# Fitting a minibinder to a mosquito OBP47-like protein

How do you cover a greasy, methionine-rich surface that is bordered by lysines and proline-rich loops? Nonpolar side chains need to fit closely, while polar groups need either partners or water. That is the problem posed by this site on an OBP47-like domain-containing protein from mosquitoes (Culicidae).

Target sequence: MKLEFALLTVVGLIAMSVGQQPISQECMTRPNDKNPKECCKAPHVIPPKDQFKECMQKFPKPSSPPTPGSAPPHHNCLAQCVFEQQGIMTDGVVNKDAASSKMVATLGSSPEWETVAKNVVDTCYQKVSSLGAQKDSEGCSVMAGSFMDCMPSMMFTNCPASAWTASTECEQMKAHLQKGCPIMTLWKGPPPH

Starting binder, 63 residues in three helices: SKEEFVEKMYQKVKPYFDDDDEDLIYLALEAAYDQGFDDDDDDDVYIIIQIIYYLKFLSKFVN

Computed backbone of the complex, before any changes:
Amino acid sequence: MKLEFALLTVVGLIAMSVGQQPISQECMTRPNDKNPKECCKAPHVIPPKDQFKECMQKFPKPSSPPTPGSAPPHHNCLAQCVFEQQGIMTDGVVNKDAASSKMVATLGSSPEWETVAKNVVDTCYQKVSSLGAQKDSEGCSVMAGSFMDCMPSMMFTNCPASAWTASTECEQMKAHLQKGCPIMTLWKGPPPH
Amino acid sequence: SKEEFVEKMYQKVKPYFDDDDEDLIYLALEAAYDQGFDDDDDDDVYIIIQIIYYLKFLSKFVN
């Protein structure tokens, strides 16, 4: 009786932790003070104001800040909302071809950016496709957030040579991401409390 | 007021972004006001900065 109840409790606690994983402590020290935007000069994109505002407002104000370098609270939900409105996700699952076409349409005014866009989408989709329609504790797509964890890092590390600033600082940032650290850990921000 | 919140918060978050990000910052701050974010709460400032970074990359998936 007690042992069976304790086992069910432990299993339940493990399942509840799936949606948010700790960031390695080695990732918490930025490799340098350079702004990551100075390394990869991607095309400017005009944000879809009404769509982003609508998606932000669907979810409650977070009650506490995330661990530094983590994705924001509700990030799975925010990504799923935007992706489904853009037609690149259906029922919490990314459509690789739709995601590739959107990225190319947004970024790919040159052959180099078109090639990077396609390759990064394919790589990140392959990494997350086995997640299927899994949902986090809020009912939001885990694949959406995992895809968004991968895409910015892969875009940075596969930046076209024509847009890349060859410097010691930028190579240190690339190496930081290549060892598996989230891109958000490169970004300076106010100290967390 | 919304205008006071947006003005004060913009000055706090803009050092972490580019001049090209102005429109994205304003849209996020207007939404954040409606969600009850507080410009005097440093945790809220940190959360908003993280949200704006996330939205910046999400914009690559829209036309």

All structures and binding effects here are computed, not measured. Each round adds binder mutations to the template, meaning the best design so far, and they carry forward only where I say so.

## Round 1: Tyr54Phe and Leu58Met

Phenylalanine in place of Tyr54, with methionine in place of Leu58, is a large predicted gain for binding. Both sit on the binder's third helix. Phe54 gives up a hydrogen bond to the backbone of target His75 but keeps the ring against Pro72, His75, Leu78, Ala79 and Met148. Met58 loses target Leu78 while retaining Phe52, Ala79, Val82, Phe83 and Met148.

Shedding a hydroxyl may make the ring cheaper to bury, and flexible methionine may fit better than branched leucine, though I can't separate the two effects. This becomes the template.

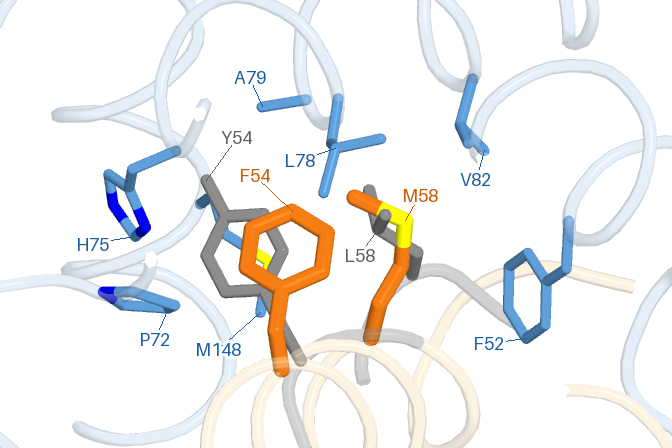
Phe54 and Met58 near target Phe52, His75 and Met148, with old side chains gray, new ones orange and target residues blue. The close-ups each come from a single predicted structure, whose polar contacts are dashed; only those that persist from model to model count as bonds in the text.

## Round 2: Gln50Lys and Asn63Ser

The predicted binding outcome for lysine in place of Gln50 and serine in place of Asn63, compared with the template, is a wash. Lys50 stays against target Pro72, adding Met184 and a hydrogen bond to the Ser70 backbone. At the binder's tip, Ser63 keeps a backbone bond to target Gln86 but loses hydrogen bonds to Lys102 and Thr106. These changes may cancel, or both may matter little.

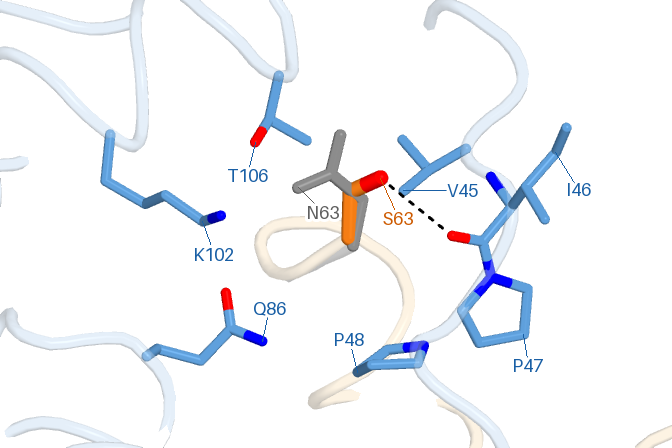
Serine in place of Asn63, near target Gln86, Lys102 and Thr106.

## Round 3: Phe37Val and Tyr53Ala

Relative to the template, a binder with valine in place of Phe37 and alanine in place of Tyr53 is predicted to bind about the same. In the loop before the third helix, Val37 keeps target Lys61 and loses Pro62. Ala53 still touches target Trp187, without tyrosine's hydrogen bond to the Lys188 backbone. Neither ring looks essential.

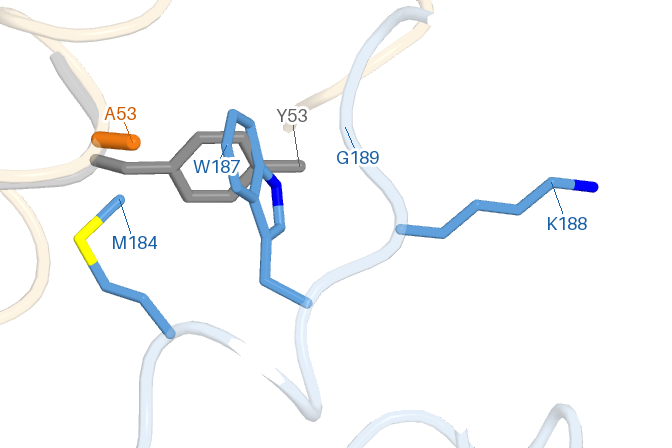
Alanine in place of Tyr53, near target Met184, Trp187 and Lys188.

## Round 4: Asp20Gln and Phe54Ser

The way I read the prediction, glutamine in place of Asp20 with serine in place of Phe54 is a non-event for binding. On the second helix, Gln20 loses the salt bridge to target Lys37. Ser54 trades all the ring's packing for a hydrogen bond to target His75. That is a surprising amount to give up, although binder Met58 now reaches target Leu78 and may partly compensate.

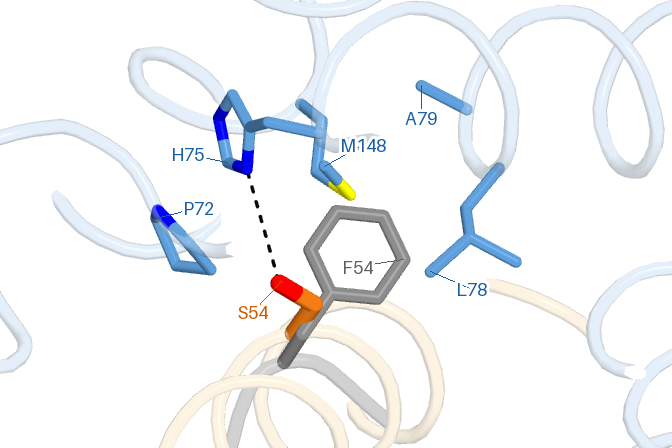
Serine in place of Phe54, among target Pro72, His75, Leu78, Ala79 and Met148.

## Round 5: Ile51Val and Phe54Trp

Were the binder to take valine in place of Ile51 and tryptophan in place of Phe54, the expected result would be a loss of binding. Val51 keeps target Met56 and adds Pro72, while Trp54 keeps phenylalanine's partners and adds Met184. The contacts don't explain the loss. A position that accepts serine and phenylalanine may simply be crowded by tryptophan, but valine could share the blame.

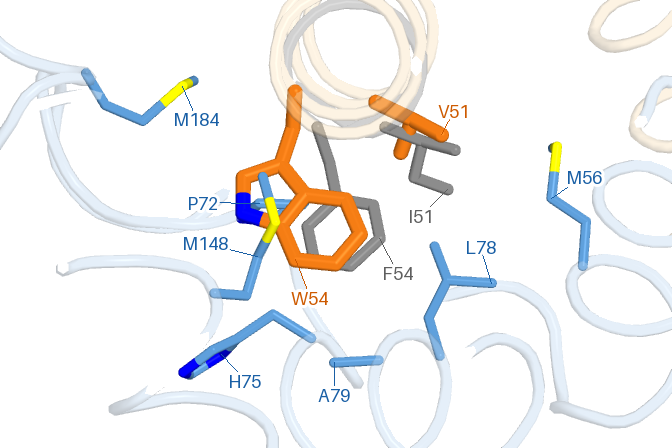
Val51 and Trp54 near target Met56, Pro72, His75 and Met184.

## Round 6: Gln35Phe and Lys60Tyr

If the binder takes phenylalanine in place of Gln35 and tyrosine in place of Lys60, its modelled engagement with the target is badly impaired. Gln35, on the second helix, hydrogen-bonds to the backbone of target Met56 and Phe59. Phenylalanine cannot, and lies against Pro62, Pro73 and His74 instead. Tyr60 settles against target Val45, Met103 and Leu107, where lysine made only glancing contact. The whole binder shifts, suggesting that the new rings cost it a better seating.

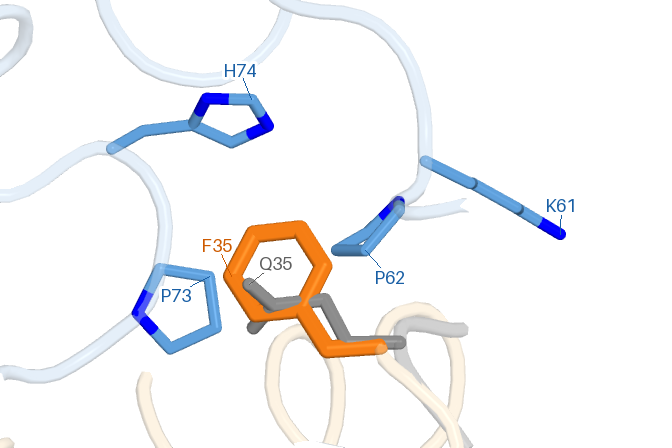
Phenylalanine in place of Gln35 near target Pro62, Pro73 and His74, with the old binder laid onto the new pose.

## Round 7: Asp20Asn and Phe61Met

Asparagine in place of Asp20, with methionine in place of Phe61, is a large predicted loss for binding. Asn20 drops the salt bridge to target Lys37. Near the end of the third helix, Met61 keeps target Phe83, Met103, Met148 and Met151 but misses Pro152 and Met155. Since round 4 tolerates losing that salt bridge, I suspect the missing ring, whose broad face suits a methionine-lined pocket.

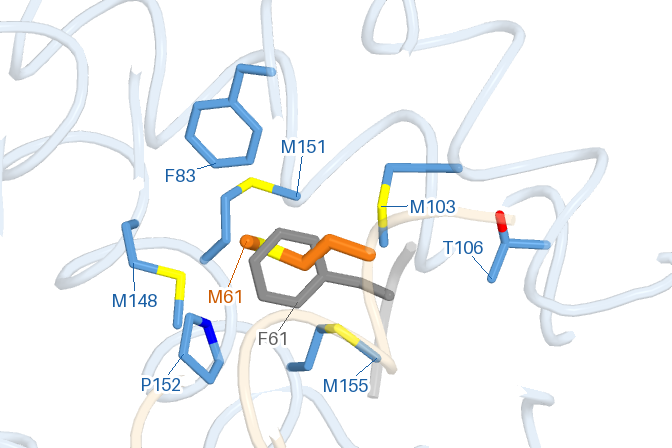
Methionine in place of Phe61, among target Phe83, Met103, Met151, Pro152 and Met155.

## Round 8: Asp18Gln and Val62Phe

The predicted outcome for glutamine in place of Asp18 and phenylalanine in place of Val62, set against the template, is a heavy loss of binding. In the template, loop residue Asp18 hydrogen-bonds to target Asn35 and touches Lys37, while Val62 nestles against target Pro48, Phe52 and Gln86. The variant has no reliable modelled placement, so its contacts are unknown. Losing the charge or overfilling valine's niche could each be responsible.

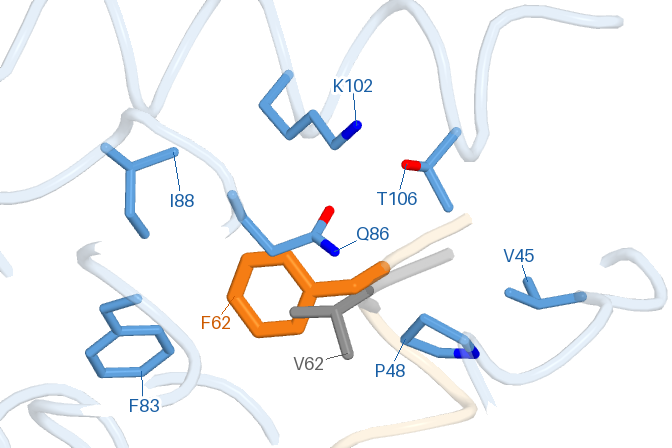
Phenylalanine in place of Val62, near target Pro48, Gln86 and Thr106.

## Round 9: Ala31Val and Ile52Gly

Relative to the template, a binder with valine in place of Ala31 and glycine in place of Ile52 is predicted to bind better. Val31, on the second helix, meets the same target residues as alanine, Met56 and Gln57, perhaps more snugly. Position 52 has no lasting target contact either way. Elsewhere, binder Asp18 gains a hydrogen bond to target Trp187, and binder Gly36 a backbone bond to target Lys61. The benefit may therefore be indirect, and neither mutation can claim it alone. This becomes the template.

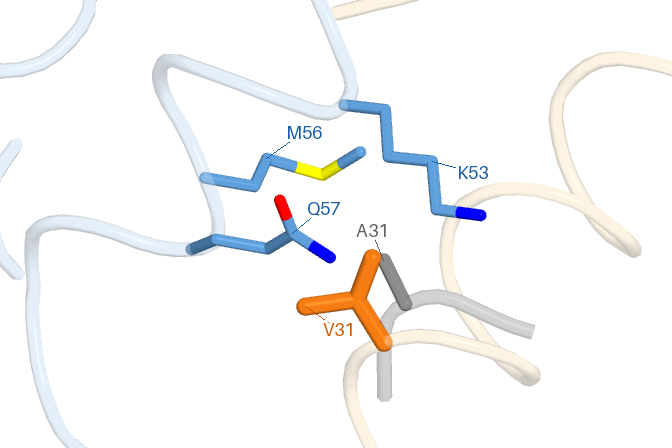
Valine in place of Ala31, beside target Lys53, Met56 and Gln57.

## Round 10: Tyr46Glu and Gln50Lys

As I see it, glutamate in place of Tyr46 with lysine in place of Gln50 is a predicted non-event for binding. Glu46 remains against target Pro66 and Pro190, trading a hydrogen bond to the Pro191 backbone for one to His193. Lys50 keeps target Ser70 and Pro72 and adds a bond to the Thr67 backbone. These target loops seem to accommodate charges without rewarding them.

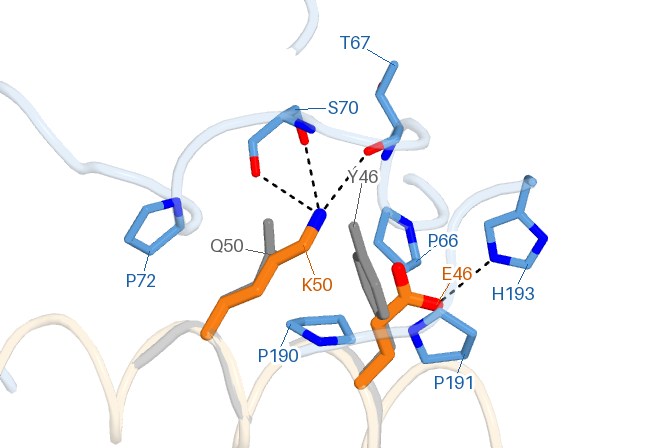
Glu46 and Lys50 near target Pro66, Thr67, Ser70 and His193.

## Round 11: Gln50Met and Phe57Tyr

Were the binder to take methionine in place of Gln50 and tyrosine in place of Phe57, the expected result would be a severe loss of binding. No trustworthy pose emerges. The template's Phe57 lies against target Pro152, Ile183, Met184 and Trp187, a greasy setting where a hydroxyl may go unsatisfied. Methionine also cannot match the hydrogen bond that glutamine or lysine makes to target Ser70, so either mutation could be at fault.

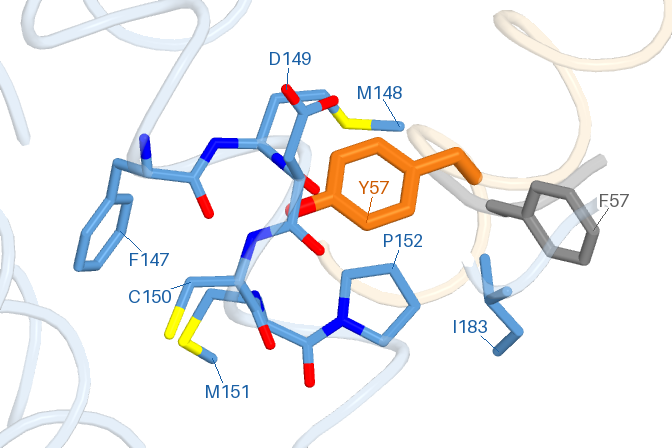
Tyrosine in place of Phe57 near target Met151, Pro152 and Ile183, with the variant laid onto the earlier pose.

## Round 12: Phe37Tyr and Tyr46Glu

If the binder takes tyrosine in place of Phe37 and glutamate in place of Tyr46, its predicted engagement is preserved. Tyr37 rests on target Lys61 as phenylalanine does. Glu46 again keeps target Pro66 and Pro190, this time bonding to the Gly69 backbone. Its changing partners suggest that no particular hydrogen bond matters much here.

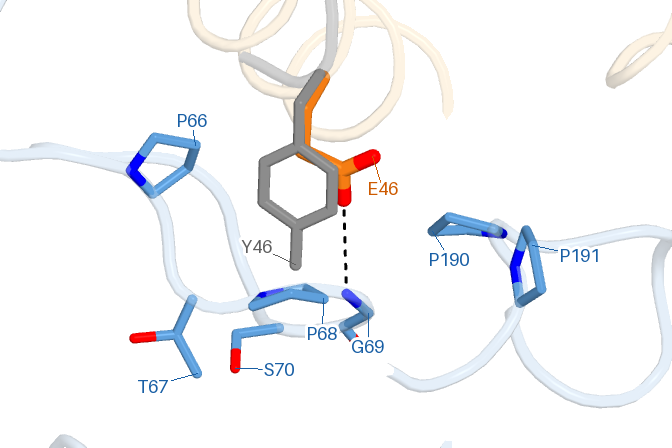
Glutamate in place of Tyr46, near target Pro66, Gly69 and Pro190.

## Round 13: Phe37Tyr and Ile51Leu

Tyrosine in place of Phe37, with leucine in place of Ile51, is predicted to be binding-neutral. Tyr37 again lies against target Lys61. Ile51 only grazes target Met56, and Leu51 only grazes Pro73 and Leu78, so there is probably little packing at stake.

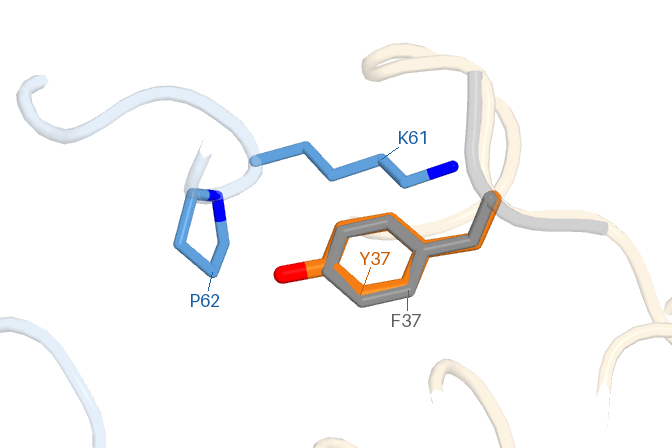
Tyrosine in place of Phe37, beside target Lys61 and Pro62.

## Round 14: Asp23Asn and Ile47Gln

The computed binding outcome for asparagine in place of Asp23 and glutamine in place of Ile47 is a draw with the template. Asn23 gives up the second helix's salt bridge to target Lys49, which may be worth little if water competes for it. Gln47 keeps isoleucine's packing on target Pro66 and Pro73 and adds Pro62.

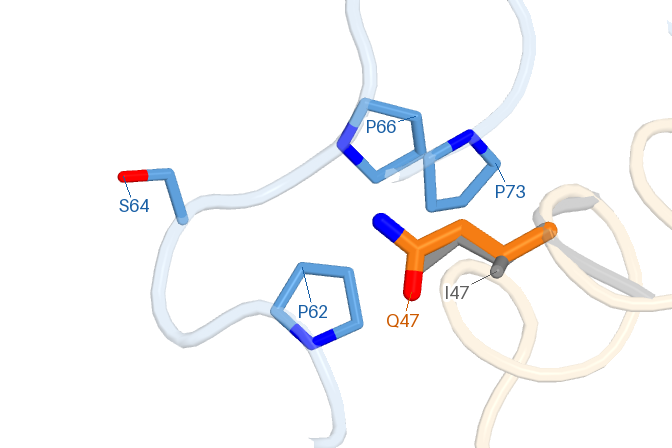
Glutamine in place of Ile47, among target Pro62, Pro66 and Pro73.

## Round 15: Val31Leu and Leu55Tyr

Relative to the template, a binder with leucine in place of Val31 and tyrosine in place of Leu55 is predicted to bind worse. Leu31 keeps target Met56 but exchanges Gln57 for Phe52 and Lys53. Tyr55 keeps target Phe52 but leaves Met56 for Pro47 and Pro48. Binder Leu24 loses its hold on target Pro47 and Phe52, so the extra bulk may be displacing the second helix.

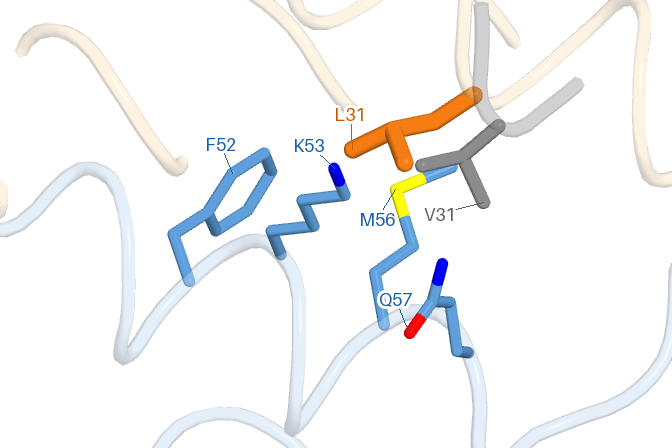
Leucine in place of Val31, near target Phe52, Lys53, Met56 and Gln57.

## Round 16: Phe37Asn and Phe61Leu

On my reading, asparagine in place of Phe37 with leucine in place of Phe61 is a major predicted loss for binding. Asn37 still touches target Lys61. Leu61 gains a backbone bond to target Thr106 but loses Met148 and Met155. As in round 7, a nonaromatic replacement seems to underfill this pocket, although asparagine may contribute.

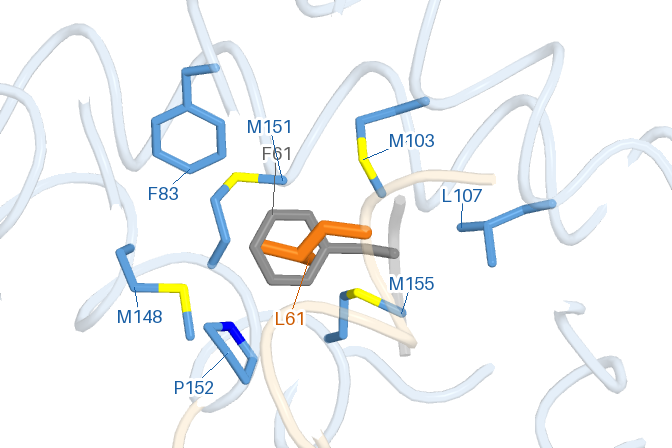
Leucine in place of Phe61, among target Phe83, Met103, Met148 and Met155.

## Round 17: Glu30His and Phe37Thr

Were the binder to take histidine in place of Glu30 and threonine in place of Phe37, the expected result would be much weaker binding. Neither residue at position 30 holds a steady target contact, and Thr37 scarcely reaches target Lys61. Farther off, binder Asp18 loses its hydrogen bonds and Asp23 its salt bridge. With valine tolerated at 37, the local contacts don't explain so large a drop.

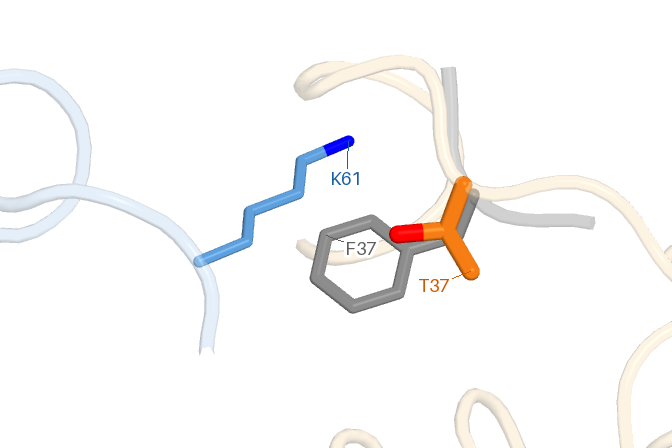
Threonine in place of Phe37 near target Lys61, with the old binder laid onto the new pose.

## Round 18: Asp18Ser and Lys56Glu

If the binder takes serine in place of Asp18 and glutamate in place of Lys56, its predicted engagement is sharply impaired. Ser18 loses the hydrogen bonds to target Asn35 and Trp187. Glu56 gains a salt bridge to target Lys37 but abandons lysine's packing on Trp187. Releasing that tryptophan from both positions plausibly outweighs the new charge pair.

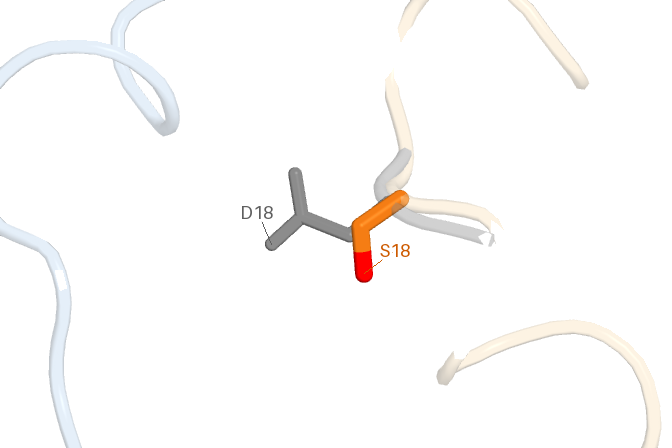
Serine in place of Asp18, with the old binder laid onto the new pose and no target residue close enough to draw.

## The resulting design

The best design is the round 9 template, carrying Val31, Gly52, Phe54 and Met58. Its interface is confidently modelled, and it is predicted to bind far better than the start.

Final sequence: SKEEFVEKMYQKVKPYFDDDDEDLIYLALEVAYDQGFDDDDDDDVYIIIQIGYFLKFMSKFVN

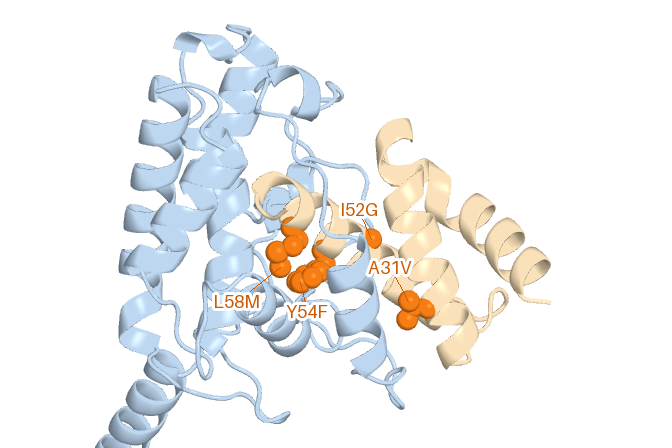
The whole complex, with the target pale blue, the binder pale orange and the side chains that differ from the start as orange spheres.

## What this target wants

Mutations come in pairs throughout, so single-position preferences are inferences. The predictions favor a nonpolar face on the binder's third helix: Phe61 in the methionine-lined pocket, Phe57 against target Met184 and Trp187, and Met58 against target Phe52 and Phe83. Phenylalanine suits position 54, though serine is tolerated. Modest aliphatic side chains suit 31, 55 and 62.

Around that core, the predictions favor keeping Asp18 and Lys56 by target Trp187, Gln35 against the target backbone, and a hydrogen-bond donor at 50. Positions 46, 47 and 53 look permissive, and the salt bridges from 20 and 23 each appear dispensable.

They disfavor replacing the ring at 61, adding a hydroxyl at 57, small polar residues at 37, and extra bulk at 31, 35, 54, 55, 60 or 62. A new contact is seldom worth disturbing a fit that already works in the model.